User: The target is the polyketide cyclase / dehydrase and lipid transport protein from Amycolatopsis.

Target sequence: MLRQGVTRSIGIAARPADVVAFVADPETMPRYAPEFAKSVTPSGAAWVAETSRGTLQVSPVVAAAAGTVDFHLTAADGSVTVAHTRTFANGDGAEFVFTLLLPESAAADVLADQGRVLEVELARLKELLETS

Starting nanobody, numbered sequentially rather than by an antibody scheme: QVQLQESGGGLVQPGGSLRLSCAASGDISSMLSVGWYRQAPGHQRELVAVKYIGVRPEYTESVKGRFTISRDNARKMVYLQMNSLKPEDTAVYYCNAKAPYRSYVPRPPRRYWGQGTQVTVSS

Modelled complex:
Amino acid sequence: MLRQGVTRSIGIAARPADVVAFVADPETMPRYAPEFAKSVTPSGAAWVAETSRGTLQVSPVVAAAAGTVDFHLTAADGSVTVAHTRTFANGDGAEFVFTLLLPESAAADVLADQGRVLEVELARLKELLETS
Amino acid sequence: QVQLQESGGGLVQPGGSLRLSCAASGDISSMLSVGWYRQAPGHQRELVAVKYIGVRPEYTESVKGRFTISRDNARKMVYLQMNSLKPEDTAVYYCNAKAPYRSYVPRPPRRYWGQGTQVTVSS
């Protein structure tokens, strides 16, 4: 059964490699996505995120040459959600793409709401990366 | 593989200034981040300032506008300029660097710490 994709992208006046390096560190999530991640701290071979929906284990998978960072988010019940990201060159800067896959049952207004949240988070990420 | 050594701490009156220095034994230009932490007696070590590659510096709220982190990659130095010092800034200050990830499935990156330098602001 196909899930429902929610994708947003943003242009960032920064080097693609810097965008990837920043995003690949899960400890930076609270800086651009504070509504989702209150804190992210190391725990053994992975990270633990304190979120509004409970504690999640965060396990990134990074192919830096391809510009991909996929976050495997494991809930207490063992269920896994993957947040997919990709960064590639856009002129002298970067384009950053973020995709979430929501359940088939998710209502249209839930999808729209998630899209608006992503837009806010991507705008914060842009501000962080462009002020240096 | 990188050793960090702090210097520049000391005793200062409230309102004074100090510049902390952190000498690195190797290249820090590729580090994911450089930063300063501090630990007062009876408290946990807390972040003071951090600088990720390509990102503006971030500061803990109590030091914003008074402290400035900088680095000189050519000289392998990280600095913390501390102005308008207050007694509550009294702590041991630690230089920190966070290694870049090097694998397809990263673990929390290695962090490098200095030995610390004491800053005492006496009222």
């Amino acid at each position: 059964m196909l899930r429902q994709g929610v994708t947003r992208s943003i242009g960032i006046a920064a080097r693609p490699a810097d965008v990837v390096a920043f995003v690949a560190d899960p400890e930076t999530m609270p800086r651009y996505a504070p509504e989702f991640a209150k804190s992210v701290t190391p725990s053994g071979a992975a990270w633990v995120a304190e979120t509004s929906r409970g504690t999640l284990q965060v396990s990134p998978v990074v192919a830096a040459a391809a510009g991909t960072v996929d976050f495997h988010l494991t809930a207490a019940d063992g269920s896994v959600t993957v947040a997919h990201t990709r960064t590639f060159a856009n002129g002298d800067g970067a384009e950053f793409v973020f995709t979430l896959l929501l359940p088939e049952s998710a209502a249209a207004d839930v999808l729209a709401d998630q899209g608006r949240v992503l837009e806010v988070e991507l705008a914060r990420l842009k501000e962080l990366l462009e002020t240096s | 593989q990188v050793q960090l050594q702090e210097s520049g701490g000391g005793l200062v009156q409230p309102g004074g200034s100090l510049r902390l220095s952190c000498a690195a034994s190797g290249d820090i230009s590729s580090m994911l981040s450089v930063g300063w932490y501090r630990q007062a007696p009876g408290h946990q070590r807390e972040l003071v300032a951090v600088k990720y590659i390509g990102v503006r510096p971030e500061y803990t709220e109590s030091v914003k506008g008074r402290f400035t982190i900088s680095r000189d990659n050519a000289r392998k130095m990280v600095y913390l300029q501390m102005n308008s010092l207050k007694p509550e800034d009294t702590a041991v200050y630690y230089c920190n660097a966070k290694a870049p990830y090097r694998s397809y499935v990263p673990r929390p990156p290695r962090r490098y710490w200095g030995q610390g330098t004491q800053v005492t602001v006496s009222s």

All structures and effects on binding here are computed predictions, not measurements.

The first step is E58K, in CDR2, where the binder's Glu58 forms a salt bridge with target Arg31. Does binding go down?

Model: Yes, predicted binding goes down, so the starting design remains the baseline. The variant cannot be placed reliably on the target. Trading an attractive charge pair for two positive charges may be the cost, at least in this sequence background.

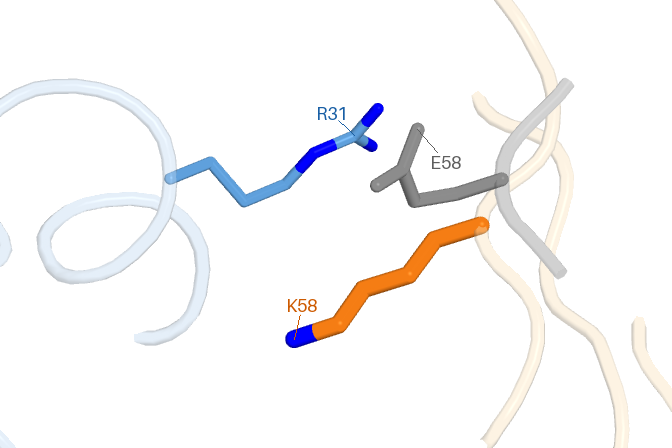
E58K beside target Arg31, with the old side chain in gray, the new one in orange and target residues in blue. Dashes in these pictures mark polar contacts in a single prediction; the text counts only contacts that most of the models share.

User: In CDR3, Ser103 only grazes target Val62. Would the S103E variant bind better or worse than the baseline?

Model: Neither; it is predicted to bind about the same and is not kept. Glu103 lies against target Ala63 and Ala64 and hydrogen-bonds to the Ala64 backbone. Binder Pro106 gains target Ser59 but loses Val62, while binder Tyr104 loses target Val61, so gains and losses may cancel.

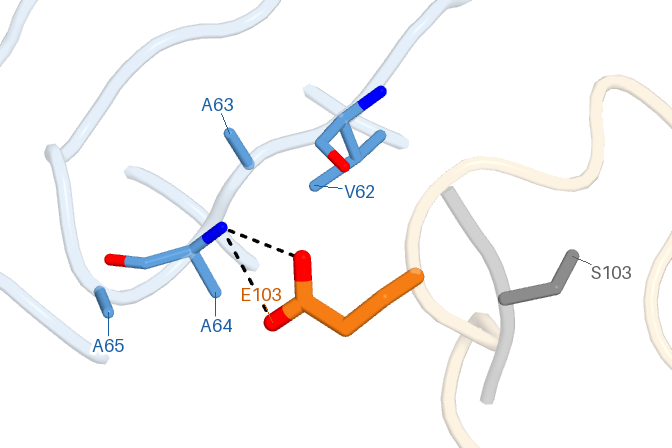
S103E with target Val62, Ala63, Ala64 and Ala65.

User: Tyr52 in CDR2 rests on target Phe22, Asp25 and Thr28 and hydrogen-bonds to Asp25. Hypothetically, would Y52V make binding worse or better?

Model: Far worse, by prediction, and the baseline stands. No dependable binding arrangement emerges. Valine probably cannot cover the surface that the aromatic ring spans, and its side chain offers no hydrogen bond.

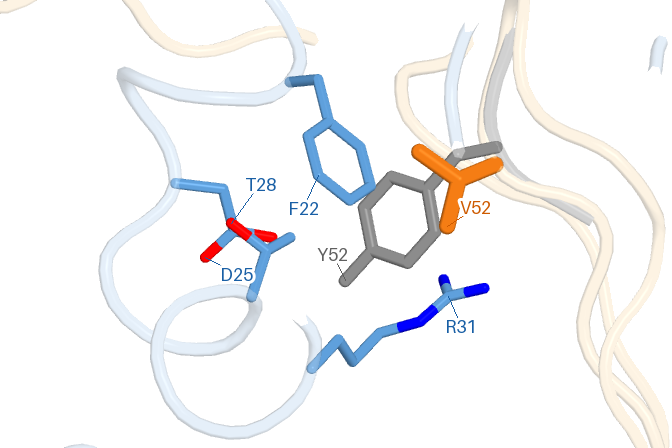
Y52V laid onto the earlier design's pose, with target Phe22, Asp25, Thr28 and Arg31.

User: Y52S replaces the same tyrosine with a small residue that still has a hydroxyl. Does binding drop?

Model: Yes, predicted binding drops sharply, and Tyr52 stays. The variant's placement is again uncertain. Together, the two substitutions suggest that the ring matters, both for packing and for holding the hydroxyl within reach of target Asp25.

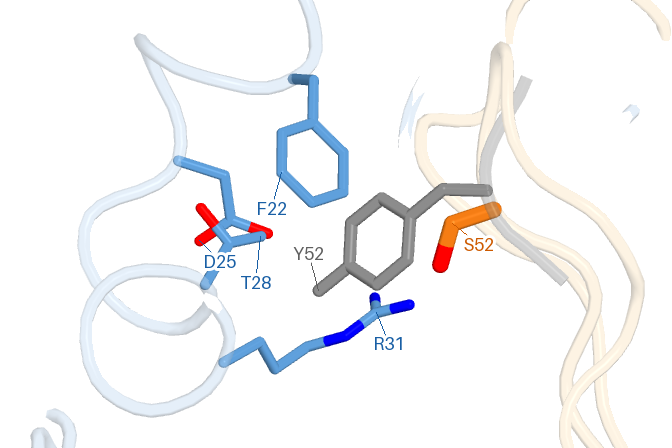
Y52S with target Phe22, Asp25, Thr28 and Arg31.

User: Ile53, also in CDR2, brushes target Arg15 and Asp18. Would the I53T variant bind better or worse than the baseline?

Model: Better, according to the prediction, so I53T joins the baseline. Thr53 makes only a faint contact with target Asp18. A smaller, polar side chain may suit these charged surroundings, though the contacts alone do not explain the gain.

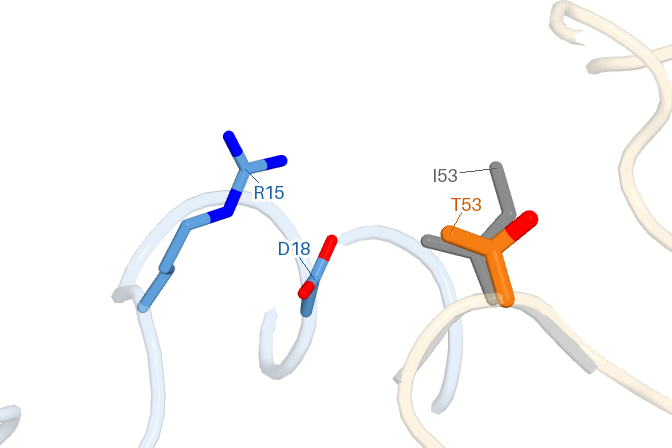
I53T near target Arg15 and Asp18.

User: With Thr53 in place, the next step is E58K again, replacing the glutamate paired with target Arg31. Would that make binding worse or better?

Model: Far better in the prediction, and the baseline now carries I53T and E58K. Lys58 still lies against target Arg31, without the salt bridge, which does not explain the improvement. This variant differs from the earlier E58K only at position 53, so the effect appears to depend on context, perhaps through how CDR2 settles on the target.

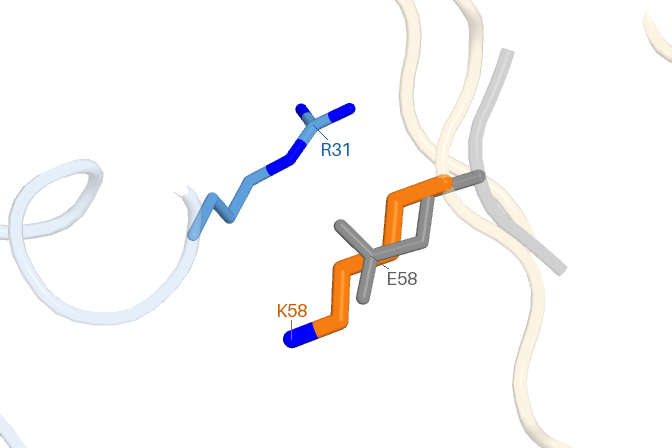
E58K next to target Arg31.

User: Arg107 in CDR3 leans on target Ala45. After R107W, does binding go down?

Model: Yes, it is predicted to fall a long way, so Arg107 is retained. There is no trustworthy structure of this complex. A rigid, bulky indole may not fit where a flexible arginine can bend toward solvent.

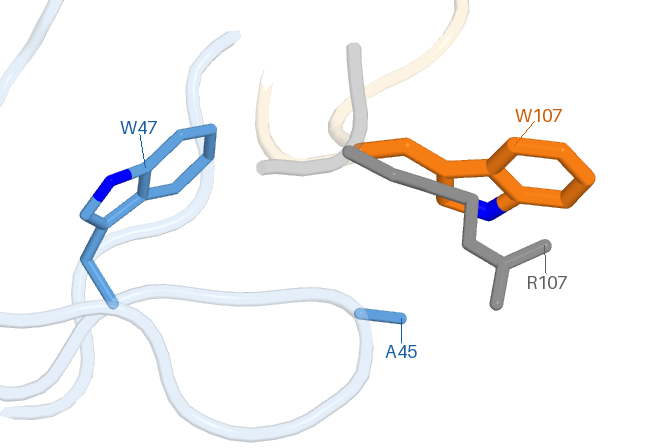
R107W with target Ala45 and Trp47.

User: Leu32 in CDR1 contacts target Ala21 and Asp25. Would L32V bind better or worse than the baseline?

Model: Much worse, as modelled, and it is set aside. Val32 keeps target Ala21 but loses Asp25. Binder Tyr101 shifts from target Ala24 and Asp25 to Pro60 and Val62, and binder Tyr104 loses its backbone hydrogen bond to Val62. Leucine's extra reach may therefore help to position CDR3 as well.

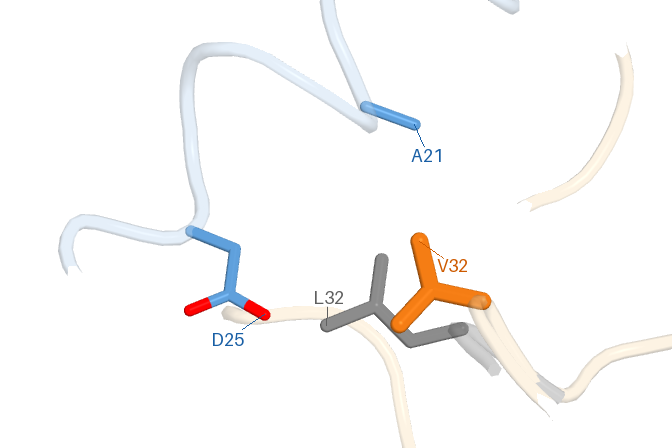
L32V with target Ala21 and Asp25.

User: In the baseline, Tyr101 of CDR3 sits against target Ala24, Asp25 and Trp47. Hypothetically, would Y101V make binding worse or better?

Model: Far worse, the prediction says, so the baseline is unchanged. Val101 touches the same residues, while binder Arg56 trades contact with target Thr131 for a hydrogen bond to the Glu127 backbone. The contacts do not clearly account for the loss, but a short, branched side chain may fill the site poorly.

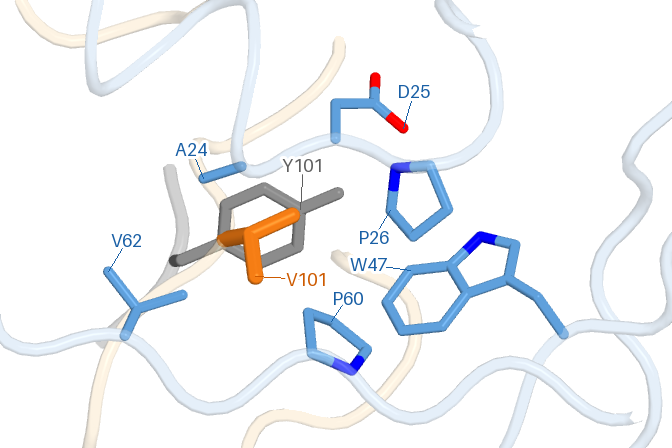
Y101V among target Ala24, Asp25, Pro26, Trp47, Pro60 and Val62.

User: Pro108 in CDR3 nestles among target Pro42, Ala45, Ala46 and Trp47. Does P108F weaken binding?

Model: Yes, predicted binding weakens greatly, and Pro108 stays. The variant finds no convincing position on the target. Proline probably both fits this hollow and stiffens the loop, whereas phenylalanine needs more room and frees the backbone.

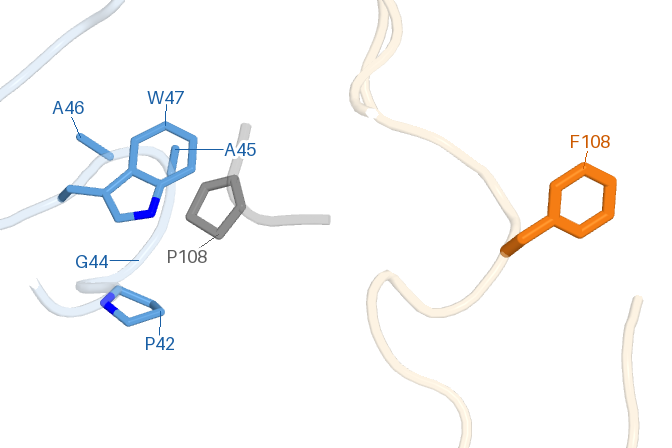
P108F laid onto the earlier design's pose, with target Pro42, Gly44, Ala45, Ala46 and Trp47.

User: S103H returns to the CDR3 serine that skims target Val62. Would this variant bind better or worse than the baseline?

Model: It is expected to bind far worse and is dropped. His103 makes no consistent contact with the target. Glutamate is tolerated here in the starting design, so size alone is an unlikely cause, and the contacts leave the result unexplained.

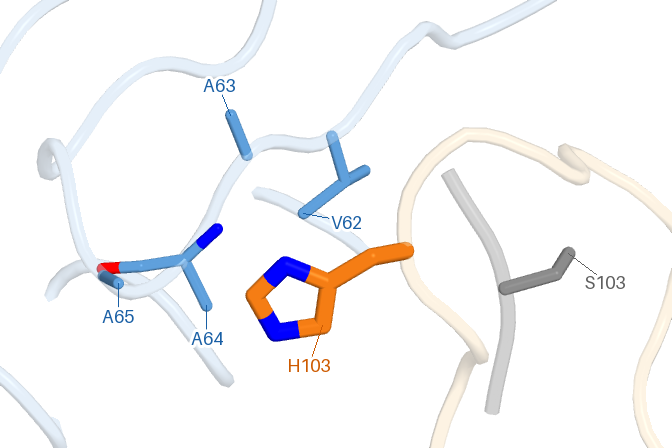
S103H with target Val62, Ala63, Ala64 and Ala65.

User: Gly54 in CDR2 lightly touches target Asp18, Leu128, Leu129 and Ser132. Would G54T make this a worse binder or a better one?

Model: A far worse one, by prediction, so Gly54 remains. The modelled complex is too uncertain to give new contacts. A side chain may crowd the target here, or the loop may need a backbone shape that glycine adopts most easily.

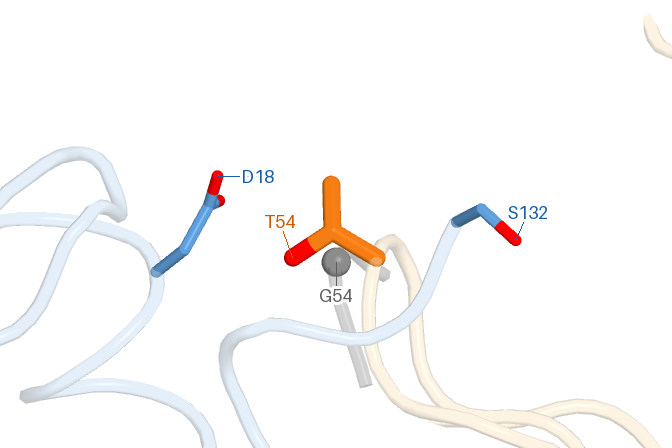
G54T near target Asp18 and Ser132.

User: Arg56 in CDR2 contacts target Glu127, Leu128 and Thr131, with a salt bridge to Glu127 and hydrogen bonds from its backbone to Arg31 and Leu128. After R56L, does binding go down?

Model: No, predicted binding stays about level, and the baseline keeps Arg56. Leu56 loses the salt bridge but preserves both backbone hydrogen bonds and the packing against target Leu128 and Thr131. Those interactions seem to matter more than the charge.

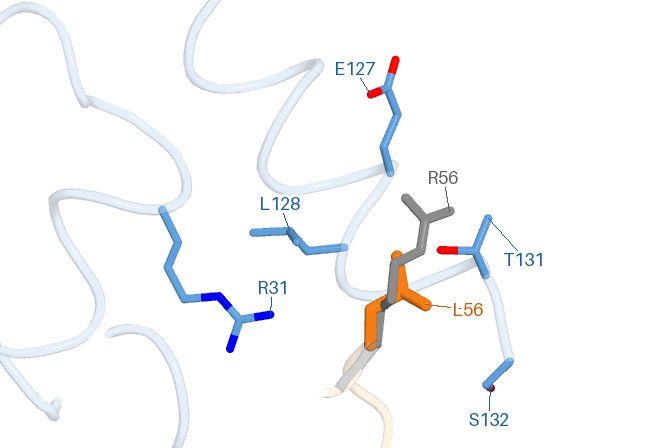
R56L with target Arg31, Glu127, Leu128, Thr131 and Ser132.

User: Y101M replaces the CDR3 tyrosine lying on target Ala24, Asp25 and Trp47. Would it bind better or worse than the baseline?

Model: Better, as computed, and Y101M is carried forward. Met101 meets the same target residues. Since valine does too, the difference probably lies in fit: methionine is long and flexible enough to mould itself against target Ala24 and Trp47, perhaps more closely than a rigid ring.

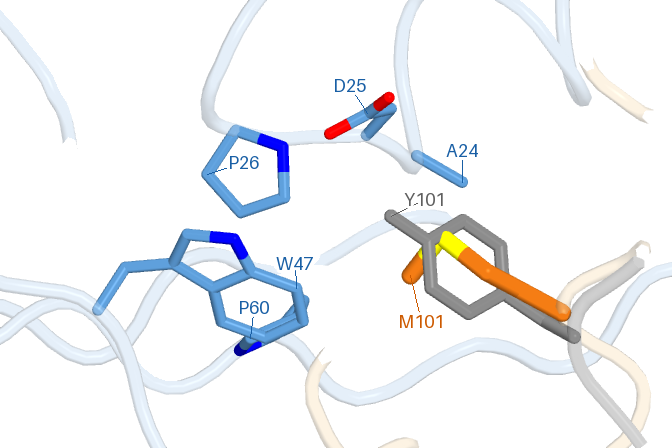
Y101M among target Ala24, Asp25, Pro26, Trp47 and Pro60.

User: Pro109 in CDR3 makes only glancing contact with target Trp47. Hypothetically, would P109N make binding worse or better?

Model: Far worse in the prediction, so Pro109 is kept. Asn109 just brushes target Asp25 and Trp47. With so little direct contact either way, the proline's likely job is to hold the loop in shape around binder Pro108.

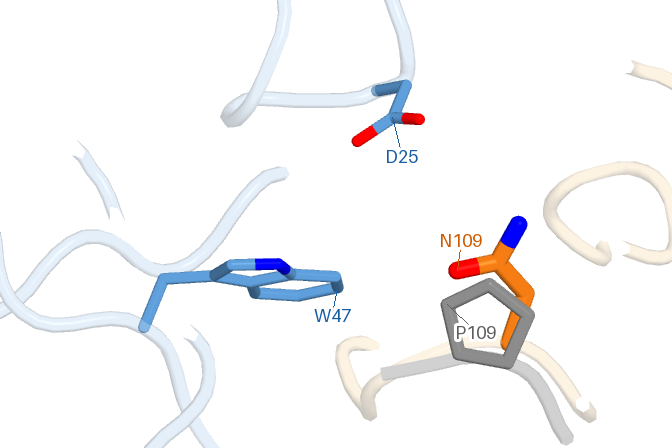
P109N near target Asp25 and Trp47.

User: Gly54 in CDR2 now grazes target Asp18, Leu128, Leu129 and Thr131. Does binding decline with G54M?

Model: Yes, predicted binding declines, and the baseline holds. Met54 rests against target Asp18, a poor partner for a nonpolar side chain. As threonine also loses here, glycine's small size or backbone freedom is probably what counts.

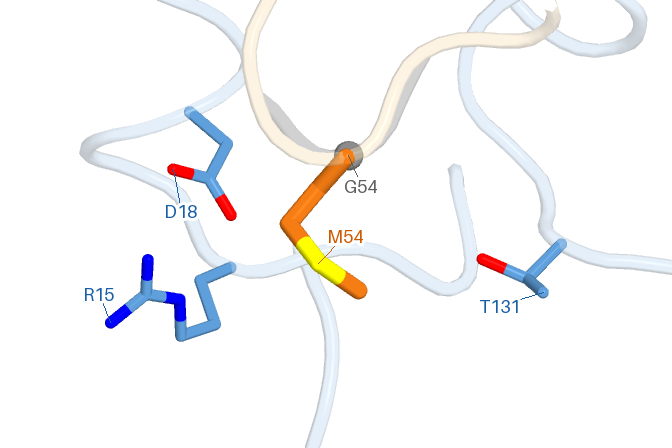
G54M with target Arg15, Asp18 and Thr131.

User: Which design comes out best overall?

Model: The one carrying I53T, E58K and Y101M. It is predicted to bind far better than the start, with a confidently modelled interface.

Its sequence: QVQLQESGGGLVQPGGSLRLSCAASGDISSMLSVGWYRQAPGHQRELVAVKYTGVRPKYTESVKGRFTISRDNARKMVYLQMNSLKPEDTAVYYCNAKAPMRSYVPRPPRRYWGQGTQVTVSS

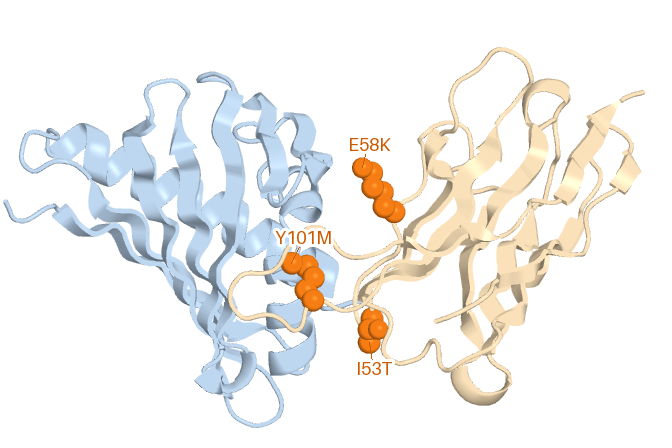
The whole final complex, with the target in pale blue, the binder in pale orange and the side chains changed by I53T, E58K and Y101M as orange spheres.

User: What does this target want from a binder?

Model: The predictions favor close packing around target Ala21 to Thr28, supplied by binder Leu32, the hydrogen-bonding ring of Tyr52 and a long, flexible Met101. Binder Lys98 and Arg111 add salt bridges to the acidic patch of target Asp25 and Glu27, though neither is varied here.

In CDR3, they favor Pro108 against target Trp47, Pro109 beside it, and a backbone hydrogen bond from Tyr104 to target Val62. In CDR2, they favor a small, polar Thr53, glycine at 54, and Lys58 when Thr53 is present. Position 56 accepts arginine or leucine, with its backbone hydrogen bonds intact.

They argue against shorter side chains at binder positions 32 and 52, valine at 101, histidine at 103, bulky aromatics at 107 or 108, and replacing Gly54 or Pro109, however little those two touch the target.